# Shaping a minibinder for an HxlR-type protein

A lone phenylalanine sits among the lysines, valines and other residues of a site on an HTH hxlR-type domain-containing protein from Hymenobacter. That site was the target for a 72-residue minibinder. Every structure and binding effect described here was a computational prediction, with nothing measured.

Target sequence: MQQPYPRPTSAQECTGAMRSVRDALDLLGGKWKLPIIVGLIDGPKRFKQLQRDVTGITAKMLSKELKELEVNGLLTRHVEADTAPVAVTYTMAPYGENLFPVIEALRMWGQLHRTHIMHPSVADESESVLQLAPEQPSASEEVKQAG

Starting binder: SRFQRLARRLLRRHPDRIDETMAQLILSEVADLDDPDEIRRVFREFLDDDGPEVERMADEVIEALRELRREQ

The two are predicted to dock like this:
């Protein structure tokens, strides 16, 4: 692959690219799915192992997220009924491995962005180069308590 | 297995509170626990609910586990 990030060159390509990005975000855009997938990179995990790896997730939320990931073919769930006690493990499905480059790109950009925030330009007020770099972190509204 | 039967019993008695995936997860976490309070805590955590139906579900499993252990 000669370029890792080809740029759209037409209005039709831009529209298609945005639809593809939206499809990805519709699946992966929540708080928990990418961290869960990261927890499976180095091998199969039991539920409590994943819960510990994904700091702050509740058992109910983890179960919900794992079911959605399984339905979308990103992981498989194994129930070992012949063991006592019954063991339930989760494993990255082959299709889910296609997310490794995506996760790496997010990691790299996040690291770059963190460095940008920690080392603003020497003239951060007098020489702002690009306005599209938002003034993060802005106070984002917490999810209001849902009933 | 006996755990599979217990999981299906939970599903039949509490269809609005639990599905098969959750029943299997909870049973896999509590099978080694002896303390009823720990078992109840697992039910509350996994179902995110401490209401009377969740407590009944835990009590059903506590009793089932006691019977299984007495047969050992």

At the start, the binder's Leu25 and Phe46 both lay against that phenylalanine, the target's Phe47. Each design added mutations to the best binder so far, called the template.

## 1. p.Leu27Met/p.Ser28Ala/p.Ala31Ser

Predicted binding strength for p.Leu27Met/p.Ser28Ala/p.Ala31Ser was higher than for the starting binder, and this design became the template. All three positions lay in helix 2. Residue 27 had no stable target contact before or after. Ala28 grazed the target's Pro85, Val86 and Val88, where serine had grazed Arg46 and both valines. Ser31 traded alanine's packing against target Pro85 for light contact with Pro85 and Val86. These small shifts did not explain the gain.

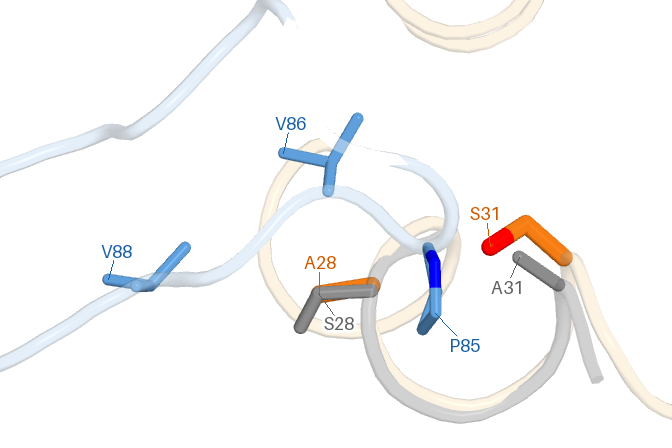
The p.Ser28Ala/p.Ala31Ser mutations, with old side chains in gray, new ones in orange, and target Pro85, Val86 and Val88 in blue. Only one of the repeated predictions is pictured each time, with dashes for its possible hydrogen bonds; the text goes by what most predictions agree on, which may be fewer bonds.

## 2. p.Leu25Met/p.Asp32Ile

According to the prediction, p.Leu25Met/p.Asp32Ile made the binder far worse at holding the target. Leu25 had rested against the target's Phe47 and Val88, and the loop residue Asp32 against its Pro85. The variant could not be placed reliably, leaving its contacts unknown. Flexible methionine may have fitted the hydrophobic patch less well, or the loop may have needed aspartate.

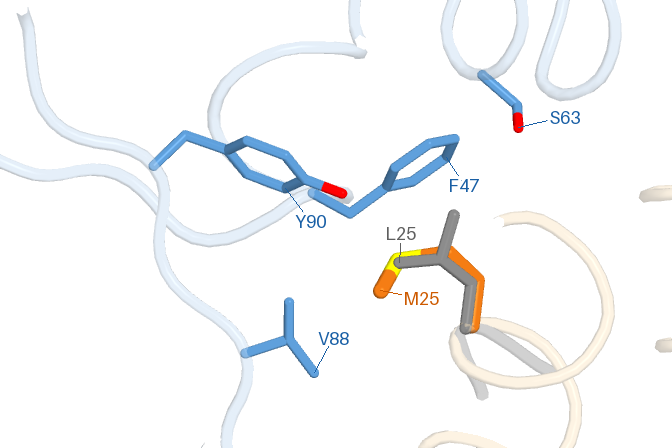
The p.Leu25Met mutation beside target Phe47, Ser63, Val88 and Tyr90.

## 3. p.Leu25Asp/p.Ala28Ile/p.Glu45Asp

Modelled binding with p.Leu25Asp/p.Ala28Ile/p.Glu45Asp worsened sharply, and no trustworthy complex emerged. In helix 3, Glu45 had formed a salt bridge with target Lys48, hydrogen-bonded to Gln51 and leaned on Ala59. The shorter aspartate might have fallen short of them. Burying a charge at binder position 25 and adding bulk at 28 were also plausible costs.

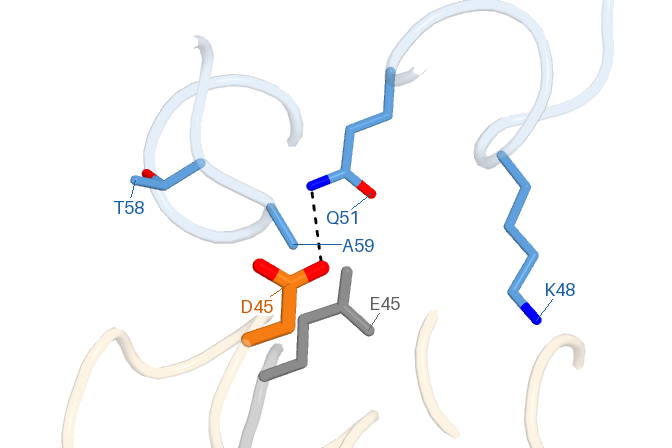
The p.Glu45Asp mutation with target Lys48, Gln51, Thr58 and Ala59.

## 4. p.Asp19Asn/p.Leu25Val

When placed in the template, p.Asp19Asn/p.Leu25Val shifted computed binding very unfavorably. The binder's position became uncertain. Asparagine removed the charge with which the loop residue Asp19 had paired with target Lys67, while valine offered less reach toward target Phe47 and Val88. Either loss could have been responsible.

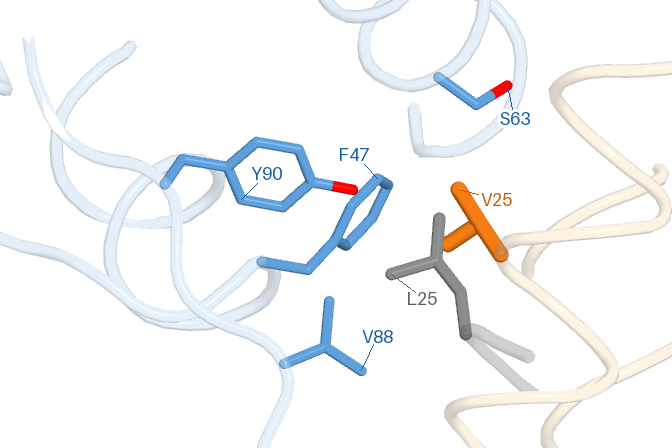
The p.Leu25Val mutation near target Phe47, Ser63, Val88 and Tyr90.

## 5. p.Phe3Met/p.Ala28Trp

Carrying p.Phe3Met/p.Ala28Trp, the binder was expected to bind much less readily. Phe3, in helix 1, had lain against target Val86, and Ala28 had sat close to the same residue. No dependable arrangement was found for the variant. Tryptophan may have been too large for alanine's space, although the loss of the ring at position 3 could also have mattered.

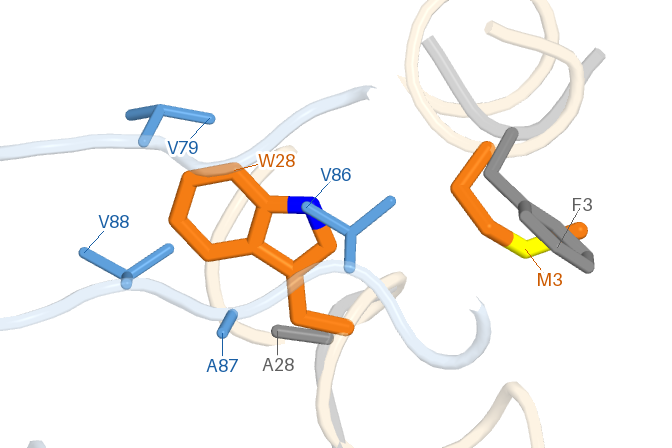
The p.Phe3Met/p.Ala28Trp variant overlaid on the template's pose, with target Val79, Val86, Ala87 and Val88.

## 6. p.Phe3Met/p.Phe46Val/p.Asp48Tyr

Computed binding strength for p.Phe3Met/p.Phe46Val/p.Asp48Tyr was far lower than for the template. Phe46, in helix 3, had nestled against the target's Phe47, Lys48 and Ala59, and the loop residue Asp48 against its Lys60. Valine offered less surface, tyrosine removed a negative charge beside a lysine, and position 3 lost its ring again. Without a credible complex, the cause remained open.

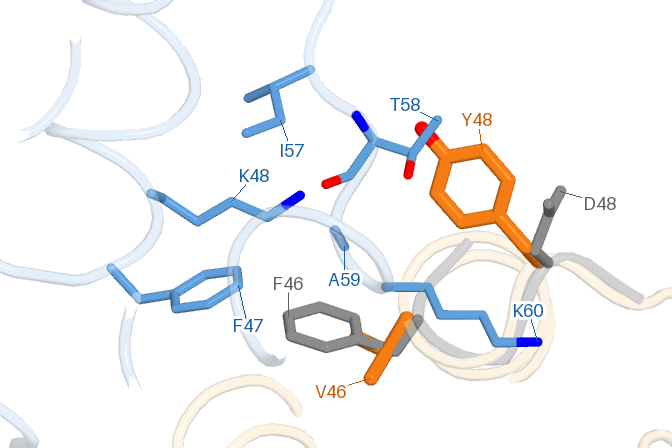
The p.Phe46Val/p.Asp48Tyr mutations overlaid on the template's pose, with target Phe47, Lys48, Ala59 and Lys60.

## 7. p.Glu45Asn/p.Leu47Ile

In the prediction, p.Glu45Asn/p.Leu47Ile left the binder worse at holding the target. Its placement was unresolved. The binder's Leu47 had only brushed target Lys60, whereas Glu45 had made a salt bridge to target Lys48 that neutral asparagine could not form. That was one possible cause, and isoleucine's lower preference for helices was another.

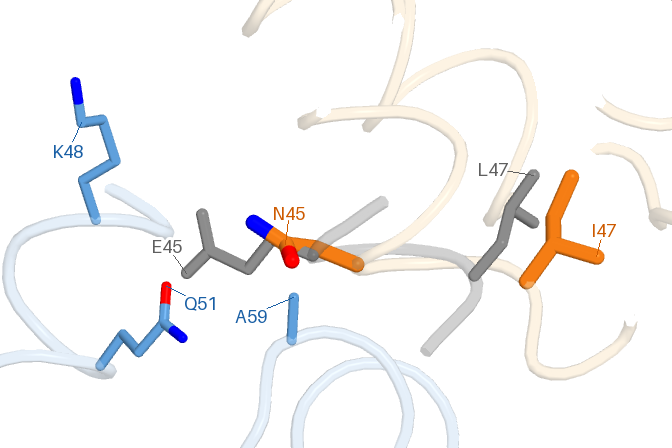
The p.Glu45Asn/p.Leu47Ile mutations with target Lys48, Gln51 and Ala59.

## 8. p.Asp19Gly/p.Ala28Met

Predicted binding with p.Asp19Gly/p.Ala28Met deteriorated greatly, and the new contacts could not be established. Glycine removed the partner of target Lys67 and may have loosened the binder's loop. Methionine, like the isoleucine and tryptophan tried at position 28, might have crowded target Val86 and Val88.

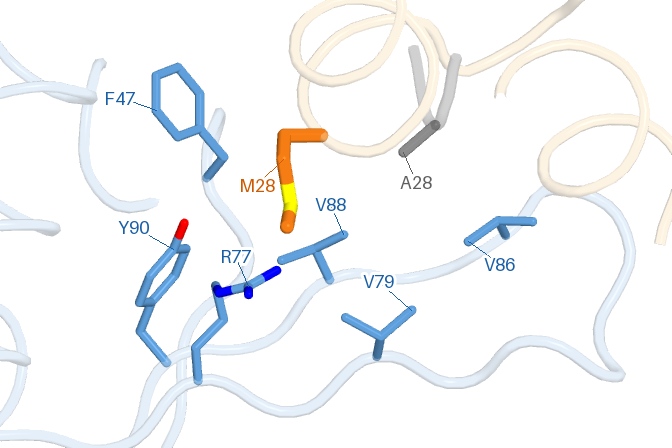
The p.Ala28Met mutation overlaid on the template's pose, with target Phe47, Val79, Val86 and Val88.

## 9. p.Leu25Tyr/p.Asp32Leu

Introduced into the template, p.Leu25Tyr/p.Asp32Leu caused a large unfavorable shift in modelled binding. No reliable docking emerged. Tyrosine's ring and hydroxyl may have suited target Phe47 and Val88 poorly, while leucine removed the loop's charge beside target Pro85. Every replacement of the binder's Leu25 had now fared badly, though always alongside other mutations.

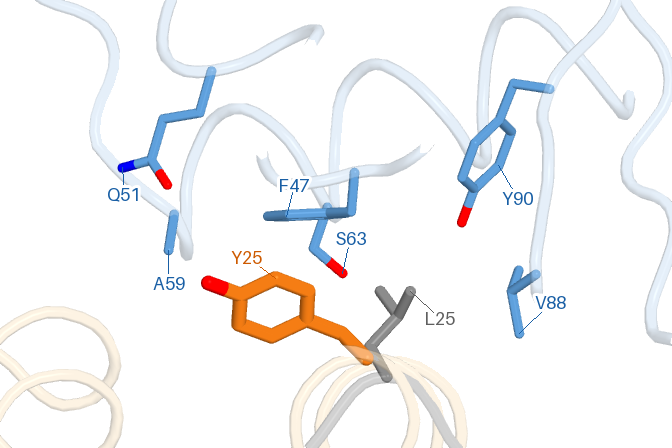
The p.Leu25Tyr mutation among target Phe47, Ser63, Val88 and Tyr90.

## 10. p.Asp19Asn/p.Phe46Leu

With p.Asp19Asn/p.Phe46Leu, the binder was predicted to engage the target far less readily. Its orientation was uncertain. Leucine kept position 46 hydrophobic but lacked the broad ring that had met target Phe47 and Ala59. Since the charge facing target Lys67 disappeared too, neither mutation could be blamed alone.

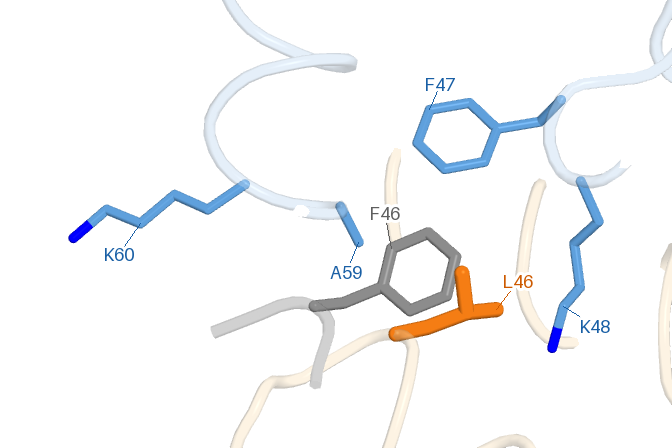
The p.Phe46Leu mutation beside target Phe47, Lys48, Ala59 and Lys60.

## 11. p.Asp19Tyr/p.Ser31Val

Modelled binding strength for p.Asp19Tyr/p.Ser31Val fell far below the template's, with no convincing bound structure. Tyrosine could not replace the salt bridge to target Lys67. Valine put a branched side chain where the small, polar Ser31 had skimmed target Pro85 and Val86, possibly crowding that loop.

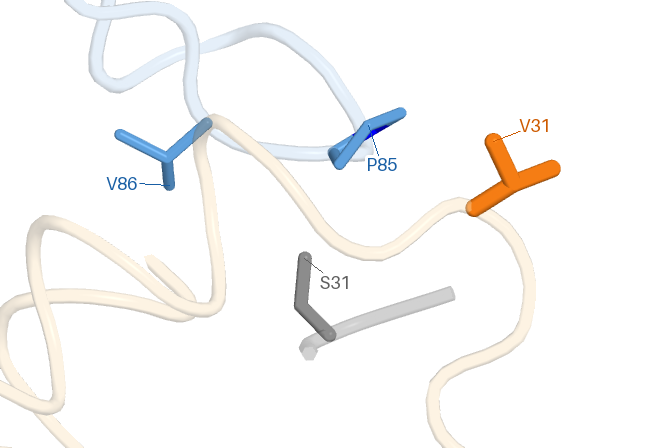
The p.Ser31Val mutation overlaid on the template's pose, with target Pro85 and Val86.

## 12. p.Phe3Tyr

According to the prediction, p.Phe3Tyr made the binder about as good at holding the target as before, so the template stayed. Tyrosine preserved the contact with target Val86 and also reached Ala84. The position seemed to tolerate a hydroxyl on its ring without clearly benefiting.

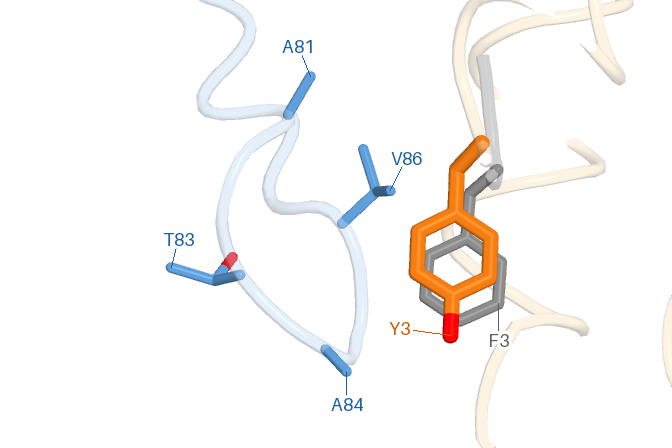
The p.Phe3Tyr mutation with target Ala81, Thr83, Ala84 and Val86.

## 13. p.Gln4Leu

Computed binding with p.Gln4Leu improved, and the mutation was carried forward. In helix 1, Gln4 had made only glancing contact with target Val79 and Ala81. Leucine settled against Ala81, probably because a nonpolar side chain better matched alanine's methyl group. The gain came even though the binder's Phe46 lost its packing against target Lys48.

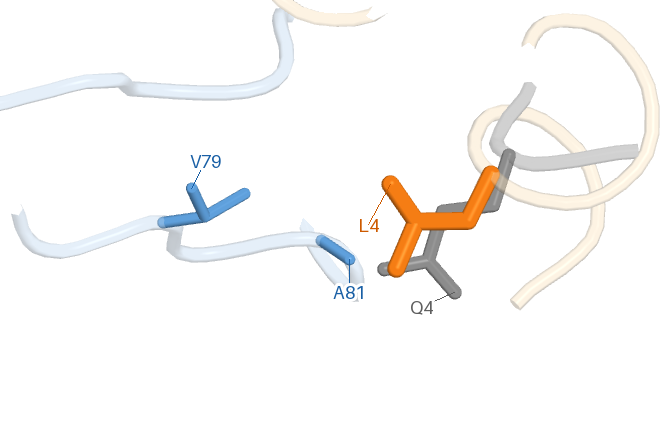
The p.Gln4Leu mutation beside target Val79 and Ala81.

## 14. p.Phe3Tyr/p.Gln24Leu

Placed in the template, p.Phe3Tyr/p.Gln24Leu shifted predicted binding very favorably, and both mutations were kept. Tyr3 met target Ala84 and Val86, as phenylalanine had in this template. In helix 2, Leu24 gave up glutamine's hydrogen bond to target Arg77 for light contacts with Arg77, Val79 and Val88. Meanwhile, the binder's Glu20 gained a salt bridge to that arginine.

Leucine may have suited the valines while freeing the arginine for a charged partner. The neutral result of design 12 pointed toward Leu24, but it came from an earlier template, so a joint effect remained possible.

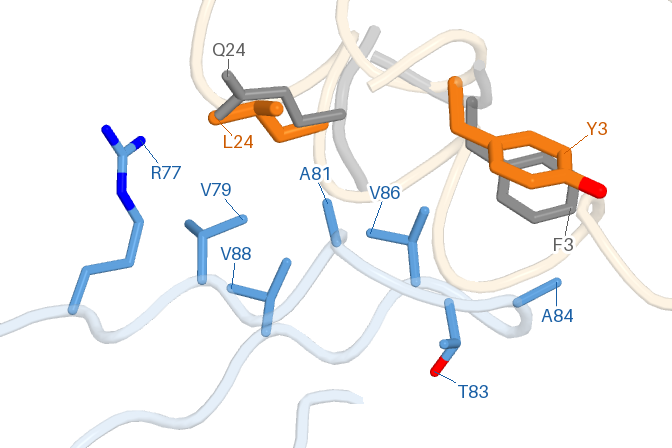
The p.Phe3Tyr/p.Gln24Leu mutations with target Arg77, Val79, Ala84, Val86 and Val88.

## 15. p.Asp32Gln

Bearing p.Asp32Gln, the binder was expected to bind much less readily, and the mutation was dropped. Glutamine still lay against target Pro85. The binder's Thr21 even gained a hydrogen bond to target Arg77, and its Leu25 a contact with target Tyr90. The contacts therefore did not explain the loss. Aspartate's charge or its influence on loop shape may have mattered.

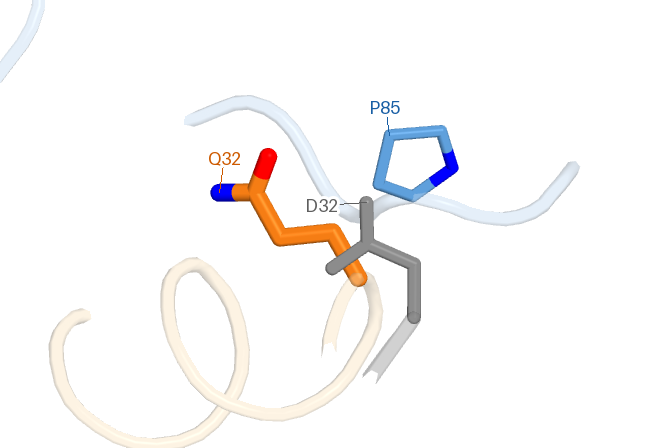
The p.Asp32Gln mutation next to target Pro85.

## 16. p.Asp19Glu

Predicted binding strength for p.Asp19Glu was far lower than for the template. Asp19 had both rested against target Lys67 and formed a salt bridge with it, whereas the variant had no well-defined placement. Glutamate kept the charge and added just one methylene group, suggesting that this loop position depended on precise geometry.

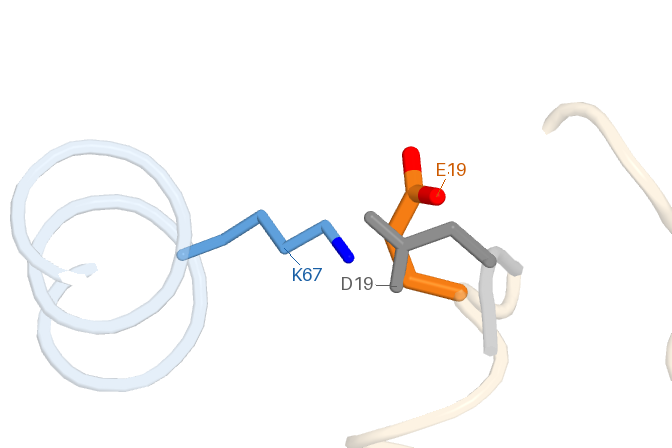
The p.Asp19Glu mutation with target Lys67.

## 17. p.Asp19Glu/p.Thr21Glu/p.Leu47Asp

As modelled, p.Asp19Glu/p.Thr21Glu/p.Leu47Asp made the binder far worse at holding the target. Glu19 and Asp47 kept no lasting contact, leaving target Lys67 and Lys60 respectively. In helix 2, Thr21 had also leaned on Lys67. Glu21 instead lay against target Arg77 in a salt bridge and hydrogen-bonded to Tyr90, but approached the target's negatively charged Glu70.

The binder's Leu25 gained contact with Tyr90, while its Glu20 lost the bridge to Arg77. Lost pairings and charge repulsion plausibly outweighed the additions.

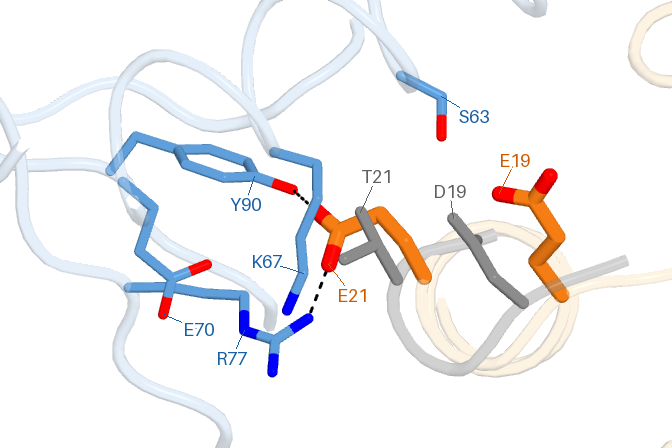
The p.Asp19Glu/p.Thr21Glu mutations with target Lys67, Glu70, Arg77 and Tyr90.

## 18. p.Leu6Ile/p.Ala7Val

Predicted binding with p.Leu6Ile/p.Ala7Val improved, and this design became the template. Neither helix 1 position touched the target consistently, before or after. Elsewhere, the binder's Leu24 now packed against target Val79, and its Met27 against target Val86. The pair may have acted indirectly, adjusting how helix 1 supported helix 2.

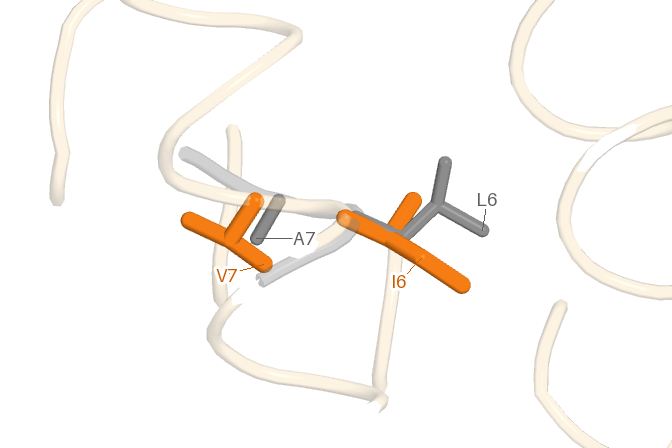
The p.Leu6Ile/p.Ala7Val mutations, with no target residue near enough to draw.

## What the predictions favored

Design 18 was the best overall, with a confidently modelled interface and far better predicted binding than the start. It carried p.Phe3Tyr/p.Gln4Leu/p.Leu6Ile/p.Ala7Val/p.Gln24Leu/p.Leu27Met/p.Ser28Ala/p.Ala31Ser.

Final binder: SRYLRIVRRLLRRHPDRIDETMALLIMAEVSDLDDPDEIRRVFREFLDDDGPEVERMADEVIEALRELRREQ

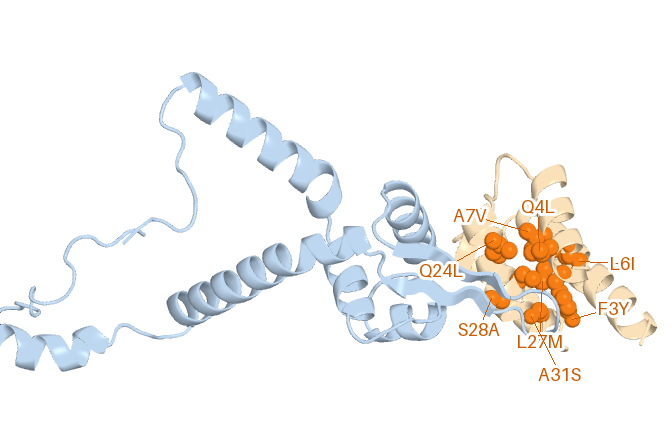
The final complex, with the target in pale blue, the binder in pale orange and side chains changed from the start as orange spheres.

The predictions favored a hydrophobic center: binder Leu25 against target Phe47, Ser63 and Val88, and the aromatic Phe46 against target Phe47 and Ala59. Gains accompanied more nonpolar contact nearby, with Leu4 on target Ala81 and Leu24 on target Val79. Around target Val86, the best binder placed a ring at position 3, Met27, a small Ala28, and Ser31, which hydrogen-bonded to that valine's backbone.

Around this center, the predictions favored well-placed acids: Asp19 for target Lys67, Glu20 for target Arg77 and Asp32 beside target Pro85. The binder also retained Glu29, Glu45 and Asp48, against the target's Lys48, Ala59 and Lys60 respectively.

The clearest changes to avoid were replacements of binder Asp19 or Asp32, where even modest single mutations sharply weakened predicted binding. Replacing Leu25 or Glu45, shrinking Phe46 and enlarging Ala28 or Ser31 also looked unfavorable, though that evidence came only from combined mutations.